Target, Gp104: MRQWEVYVDGSYNVKTEVYGGAYLASCAELSEGAFQNSFSANKPDWVGSRNVSGELGAVILFLKTNMELSLLESGDEVIFYYDYTGIQKWADDEWKANKVPSKVYKQYIEMVRSKGISIRFEKVKAHTGVELNETVDNLAKKAVGIE

Starting minibinder: MRRRLLREFRRALERFFRENGVEVDPSQLERYTLIFFNYYRGSPERRQRILRGLYNLGENRELRALIDFFDYYLRRQ

Backbone model:
């Protein structure tokens, strides 16, 4: 039974109209090092939600990839450290999911939980000096071409 | 033991990458070692899922070498 700590963030490039996200994940049971990834996209139904779509996408990217690789399995727990309130609110059914990004995200979280993976959320406080949050923010910006 | 087997896999994988001219960041090597550990001990169904996951990470020399390593190592058993 593994516990994952995952920092997520999203970004949006107003010049190119590309959204994207990144994650920085650790699991002491598997490795001393962090696992990271990022993405960028411009899907029409997602791009309007800008950096929010990036952060939602980062959560999905972490879950999908690591489940496929058998690094995340039934009985494991994931703690997501997030910035945008909707990351938690939609996942826990406290906000109505009315747009494509939030609907897809909510459905994906429900599917993952149904496989026996525990998902919790911890909101990152602004200006706390958390190095991992700063690292993931930079990865998300780089993914969408902001340096 | 699990730790001993992982150290063996890490060393074998690092050697294989080096011999094939593939430079791999240490944190990526750690991730690849864990992925191979899951593959090595996996059922045929789990192995198929892992290969799908690797294709979803992308297609490049590094990931092709990793998949080649799976076959290489298992044939030596």
């Amino acid at each position: 039974m593994r516990q994952w700590e995952v920092y997520v963030d999203g970004s949006y490039n107003v010049k190119t109209e590309v959204y994207g996200g990144a994650y920085l994940a650790s699991c002491a049971e598997l490795s001393e090092g962090a696992f990271q990834n990022s993405f960028s996209a411009n899907k029409p139904d997602w791009v309007g939600s800008r950096n929010v779509s990036g952060e939602l996408g980062a959560v999905i990217l972490f879950l999908k990839t690591n489940m496929e690789l058998s690094l995340l399995e039934s009985g494991d727990e994931v703690i997501f450290y997030y910035d945008y309130t909707g990351i938690q609110k939609w996942a826990d059914d406290e906000w109505k999911a009315n747009k494509v990004p939030s609907k897809v995200y909510k459905q994906y979280i429900e599917m993952v939980r149904s496989k026996g993976i525990s998902i919790r959320f911890e909101k990152v406080k602004a200006h706390t000096g958390v190095e991992l949050n700063e690292t993931v923010d930079n990865l998300a910006k780089k993914a969408v071409g902001i340096e | 033991m699990r730790r001993r087997l992982l150290r063996e896999f890490r060393r074998a994988l690092e050697r294989f990458f080096r011999e094939n001219g593939v430079e791999v960041d240490p944190s990526q090597l750690e991730r690849y070692t864990l992925i191979f550990f899951n593959y090595y001990r996996g059922s045929p169904e789990r192995r198929q899922r892992i290969l799908r996951g690797l294709y979803n990470l992308g297609e490049n020399r590094e990931l092709r070498a990793l998949i080649d390593f799976f076959d290489y190592y298992l044939r030596r058993q």

All structures and binding outcomes described here were predicted by computation, and none was measured.

## Mutant 1

Making Phe9Gln and Arg31His together in the starting binder was predicted to improve binding greatly. On helix 2, His31 kept the arginine's packing against target Phe35 and added a hydrogen bond to target Asn66. Position 9, on helix 1, had no stable target contact in either form. Binder Arg3 also gained a salt bridge to target Glu32. A compact ring that can both pack and hydrogen-bond plausibly suited this site, although the mutations were not tested separately. This mutant became the template, the design on which further mutations were made.

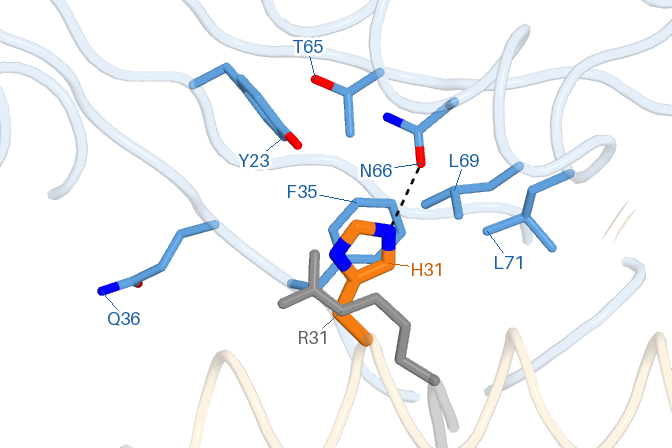
Arg31His near target Phe35 and Asn66, with the old side chain in gray, the new one in orange and target residues in blue. Throughout, dashed lines are the polar contacts of just the one model drawn; the text counts only contacts that most of the models share.

## Mutant 2

The Ser27Thr and Gly53Trp changes seemed to hurt predicted binding severely. In the template, Ser27 on helix 2 rested against target Gln36, and Gly53 on helix 3 grazed target Glu68 and Leu69. The mutant could not be placed reliably on the target, so its contacts were unknown. Tryptophan may have been too bulky for the space beside glycine, but an effect of Thr27 could not be excluded.

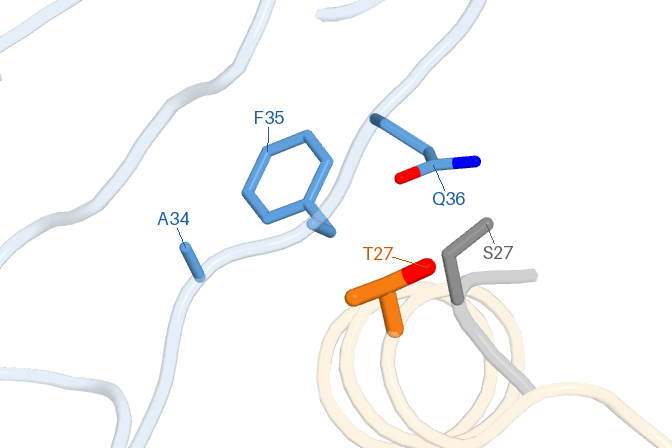
Ser27Thr with target Ala34, Phe35 and Gln36.

## Mutant 3

The Leu57Val mutant, modelled with the target, was seemingly a weaker binder than the template. Both side chains at this helix 3 position lay against target Leu69, so the contacts did not explain the loss. Valine's shorter reach and lower helix propensity were possible causes.

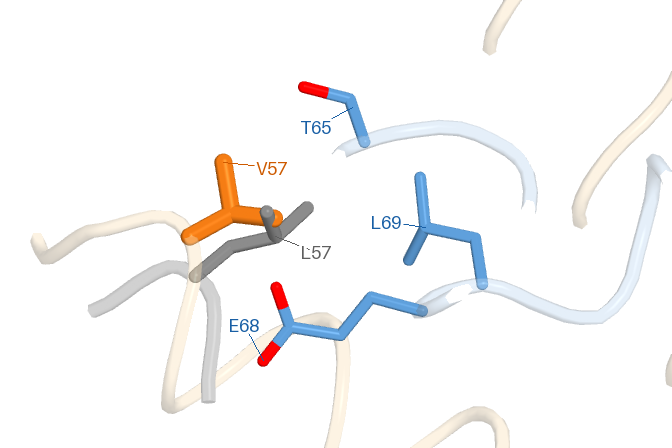
Leu57Val beside target Thr65, Glu68 and Leu69.

## Mutant 4

Glu30Thr was predicted to enhance affinity. On helix 2, Glu30 had hydrogen-bonded to target Ser31 and contacted target Gly33 and Phe35. Thr30 gave up the hydrogen bond and settled against target Ala34 and Phe35, while binder Phe37 gained contact with target Leu30. A small, uncharged side chain probably suited this largely nonpolar patch better than a carboxylate. The mutation entered the template.

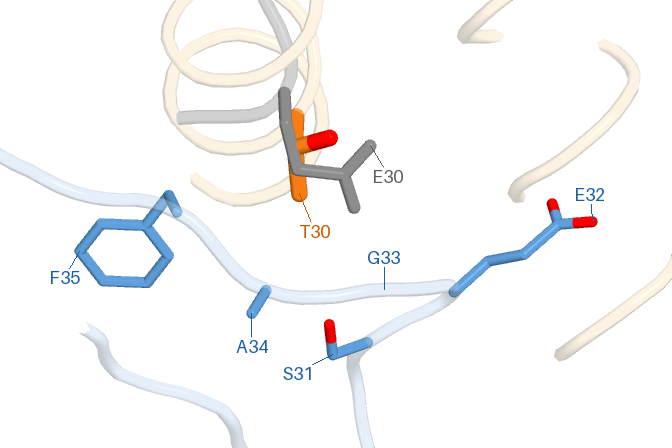
Glu30Thr along the target segment from Ser31 to Phe35.

## Mutant 5

Introducing Asn38Ser left predicted binding essentially untouched. Asn38, on helix 2, had hydrogen-bonded to target Arg2 and the backbone of target Ser70, and had leaned on target Leu71. The shorter serine only brushed Ser70 and Leu71. The lost bonds apparently added little, as is common where water can substitute for them. The template kept Asn38.

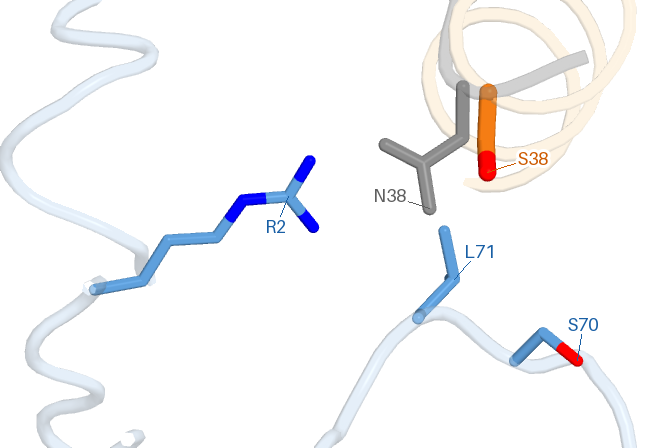
Asn38Ser with target Arg2, Ser70 and Leu71.

## Mutant 6

The combination of Glu23Pro, Thr30Glu, Asn38Ser and Arg61Pro seemed to hurt modelled binding. The restored Glu30 touched target Gly33 instead of Ala34 and Phe35, and binder Ser27 lost a hydrogen bond to the backbone of target Gln36. Ser38 again lacked the asparagine's hydrogen bonds. Earlier single mutants pointed to position 30 as the likelier cause. Neither proline engaged the target, but Pro23 in a loop or Pro61 in helix 4 could have strained the fold.

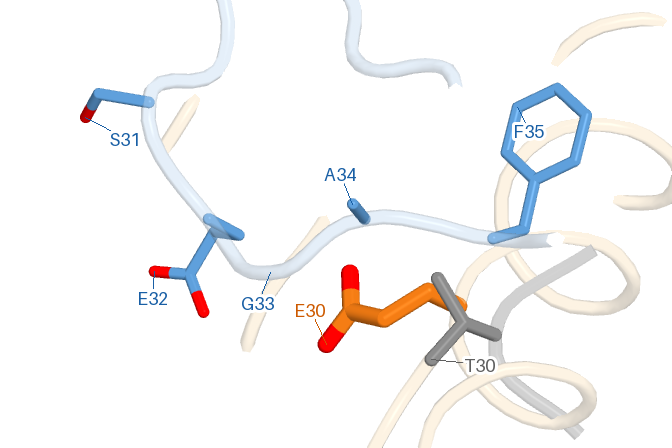
Thr30Glu near target Gly33, Ala34 and Phe35.

## Mutant 7

In the modelled complex, the Arg2Glu mutant appeared to be a stronger binder. Binder Arg2, on helix 1, had scarcely reached target Glu29, and its replacement put a like charge near that residue, which did not explain the gain. The benefit may have come from a shift in packing: binder Arg3, Leu6 and Thr30 gained contacts with target Ser31, Glu29 and Leu30, respectively, although binder Leu34 and Phe37 lost some contact. Glu2 was carried forward.

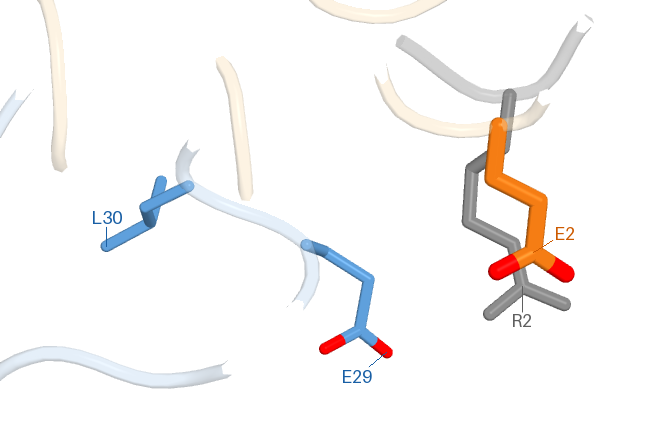
Binder Arg2Glu beside target Glu29 and Leu30.

## Mutant 8

Phe37His was predicted to reduce affinity. In this template, Phe37 on helix 2 only skimmed target Arg2 and Glu29, and histidine made no lasting contact. So small a change explained little, although the larger, more hydrophobic ring may have shielded the interface edge or supported the binder's fold.

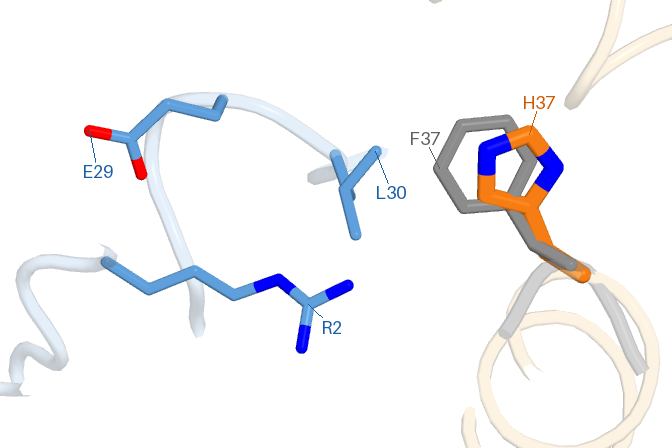
Phe37His with target Arg2, Glu29 and Leu30.

## Mutant 9

Making Arg3Lys, Leu6Gln, Leu34Met and Arg46Tyr together was expected to compromise binding. On helix 1, Lys3 and Gln6 traded packing for hydrogen bonds to the backbone of target Ala28 and Glu29, respectively. On helix 2, Met34 kept the leucine's contacts with target Trp4 and Leu71 and reached others, including Leu30 and Phe35. On helix 3, Tyr46 replaced a salt bridge to target Glu73 with hydrogen bonds and packing at target Ser70 and Glu73. The added contacts may not have repaid the lost charge pair and helix 1 packing, but no single cause was isolated.

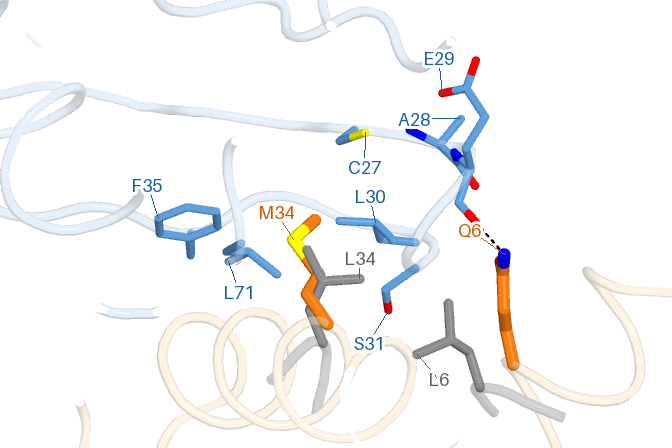
Leu34Met and Leu6Gln among target Glu29, Leu30, Phe35 and Leu71.

## Mutant 10

The Leu6Val, Leu34Ile, Asn38Glu and Leu54Val changes seemed to help predicted binding. Ile34 sat against target Leu30, Phe35 and Leu71, whereas leucine had met Trp4 and Leu71. Glu38 exchanged the asparagine's hydrogen bonds for a salt bridge to target Arg2, which now also paired with binder Glu2. The smaller Val6 and Val54 made only glancing contact with the target. Charge pairing around target Arg2 was a plausible source of the gain, though it was not tested alone. All four mutations entered the template.

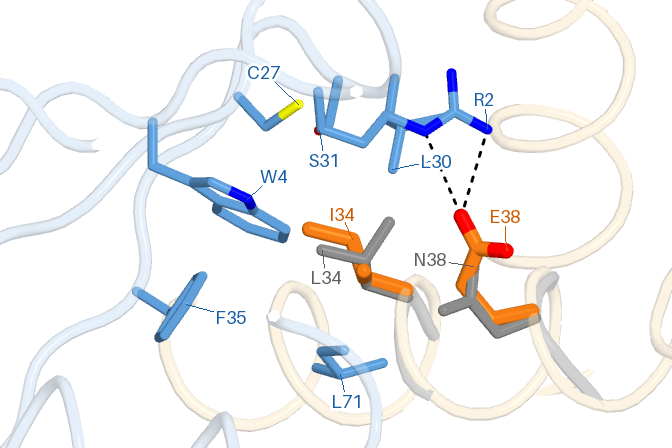
Leu34Ile and Asn38Glu with target Arg2, Trp4, Leu30, Phe35 and Leu71.

## Mutant 11

The mutant carrying Gln28Glu and Gly53Ala, once modelled, seemed to bind much like the template. Glu28, on helix 2, came just within reach of target Gln36. Ala53 made firmer contact with target Leu69 than glycine had, but binder Arg49 lost its salt bridge to target Glu73. Position 53 apparently had room for a methyl group. Neither mutation was retained.

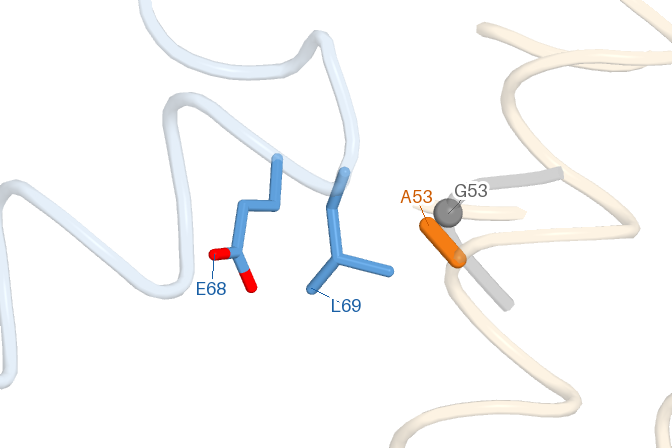
Gly53Ala beside target Glu68 and Leu69.

## Mutant 12

Arg7Met with Ile34Thr was predicted to reduce affinity sharply. Thr34 still touched target Leu30 and Phe35 but no longer reached Leu71, and binder Glu2 lost its salt bridge to target Arg2. Met7, on helix 1, gave up only a marginal contact with target Glu32. Placing a smaller, polar side chain in the hydrophobic cluster was the likelier cause, although the two mutations were not separated.

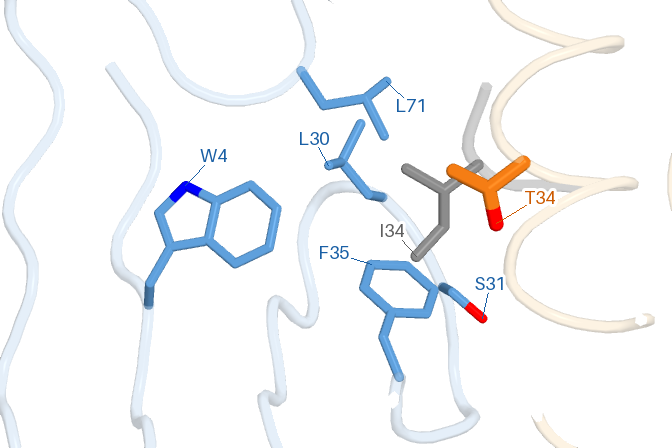
Ile34Thr among target Leu30, Phe35 and Leu71.

## Mutant 13

Introducing Val24Ile and Arg49Gln compromised computed binding. Loop position 24 had no persistent target contact before or after. On helix 3, Arg49 had formed a salt bridge with target Glu73, whereas the neutral glutamine merely grazed target Ser70. Binder Glu38 now lay near the like charge of Glu73, and binder Glu2 parted from target Arg2. Poorer charge matching may therefore have accounted for the result.

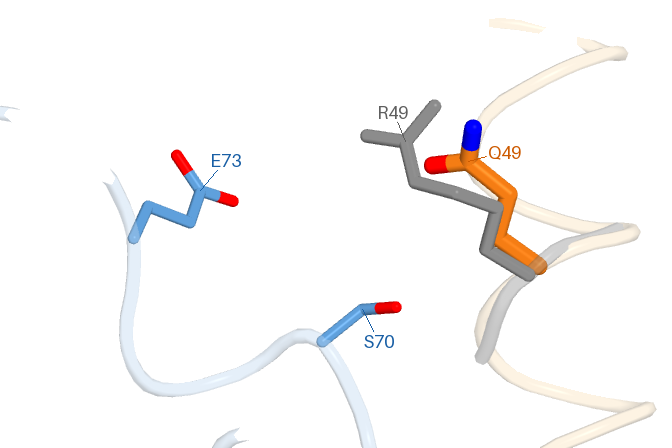
Arg49Gln with target Ser70 and Glu73.

## Mutant 14

The Ile34Leu change seemed to do little to predicted binding. Leucine preserved the contacts with target Leu30, Phe35 and Leu71 and added Trp4. Binder Arg7 gained a salt bridge to target Glu32 as binder Arg49 lost its bridge to target Glu73. The cluster apparently accepted either isomer, suggesting that Leu34Ile had not driven the gain in mutant 10. The template kept isoleucine.

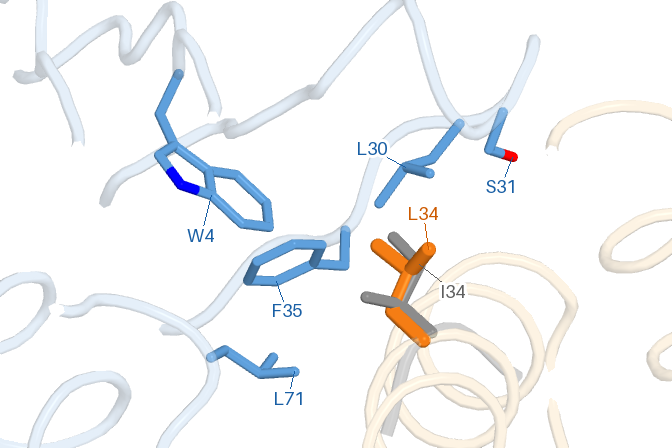
Ile34Leu among target Trp4, Leu30, Phe35 and Leu71.

## Mutant 15

Modelled with the target, the mutant combining Asp25Thr and Ile34Leu was seemingly no different as a binder. Neither residue at loop position 25 engaged the target, and Leu34 packed as in mutant 14. Binder Glu38 lost its salt bridge to target Arg2 without evident cost, which cautioned against crediting that pair alone for the earlier gain. The template was unchanged.

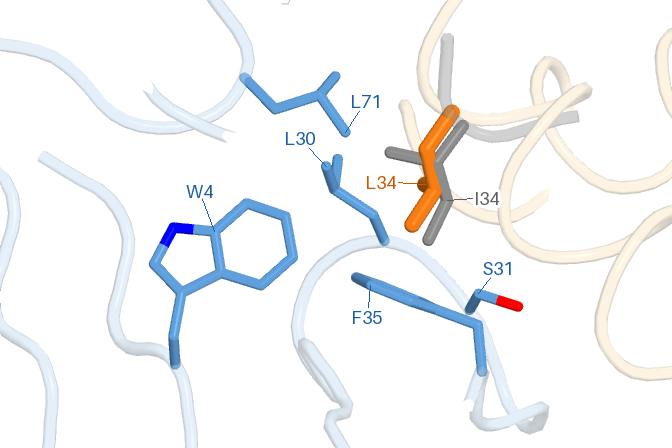
Ile34Leu in the double mutant, with target Trp4, Leu30, Phe35 and Leu71.

## Mutant 16

Asn60Ser was predicted to be roughly neutral for affinity. Neither side chain at this loop position made steady contact with the target, so exchanging small polar residues presumably mattered little. The mutation was not kept.

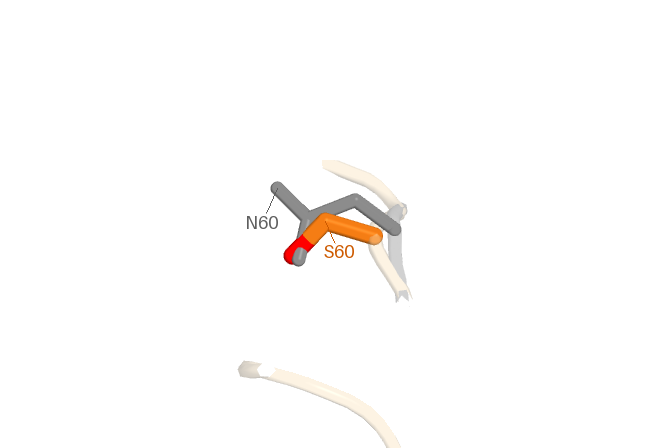
Asn60Ser, with no target residue near enough to be drawn.

## Mutant 17

Making the reversions Glu2Arg, Thr30Glu, Ile34Leu and Glu38Asn was predicted to weaken binding. Binder positions 2 and 38 lost their salt bridges to target Arg2, although Asn38 still hydrogen-bonded to it, and binder Arg46 brought a like charge close by. Glu30 lacked the threonine's contact with target Phe35. Because Ile34Leu alone had been neutral, the loss probably arose from the other reversions, in line with the single mutants at positions 2 and 30.

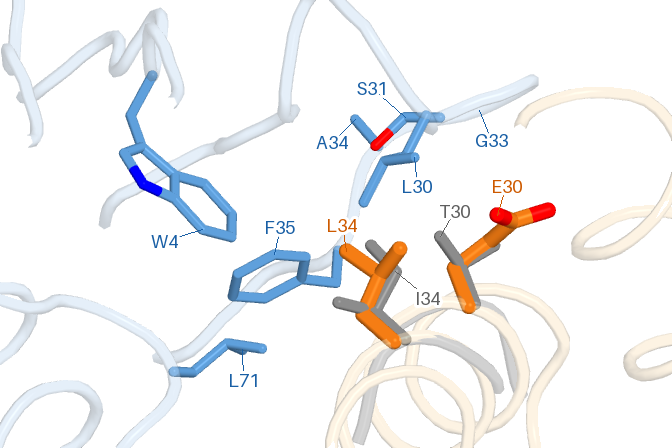
Ile34Leu and Thr30Glu with target Leu30, Gly33, Ala34, Phe35 and Leu71.

## Final design and target preferences

Mutant 10 was the best design overall and was predicted to bind far better than the starting binder. It carried Arg2Glu, Leu6Val, Phe9Gln, Glu30Thr, Arg31His, Leu34Ile, Asn38Glu and Leu54Val.

Final sequence: MERRLVREQRRALERFFRENGVEVDPSQLTHYTIIFFEYYRGSPERRQRILRGVYNLGENRELRALIDFFDYYLRRQ

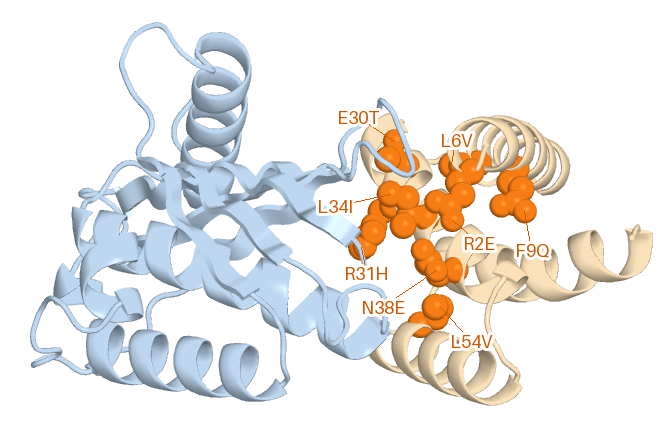
The final complex, with the target in pale blue, the binder in pale orange and side chains that differ from the start as orange spheres.

The predictions favored a hydrophobic center on binder helix 2. Isoleucine or leucine at position 34 met target Leu30, Phe35 and Leu71, flanked by binder Ile35 and Phe37, while Leu57 on helix 3 covered target Leu69. A small, neutral threonine was preferred at binder position 30. Beside it, His31 combined packing with a hydrogen bond to target Asn66, although its contribution was not isolated.

Around this center, the favored designs matched the target's charges, with glutamates at binder positions 2 and 38 facing target Arg2, binder Arg3 facing target Glu32, and binder Arg46 and Arg49 facing target Glu73.

Single mutants argued against arginine at binder position 2, glutamate at 30, histidine at 37 and valine at 57. Less certainly, because the mutations came in groups, the predictions also disfavored a polar residue at 34, a bulky one at 53 and removal of the positive charge at 46 or 49.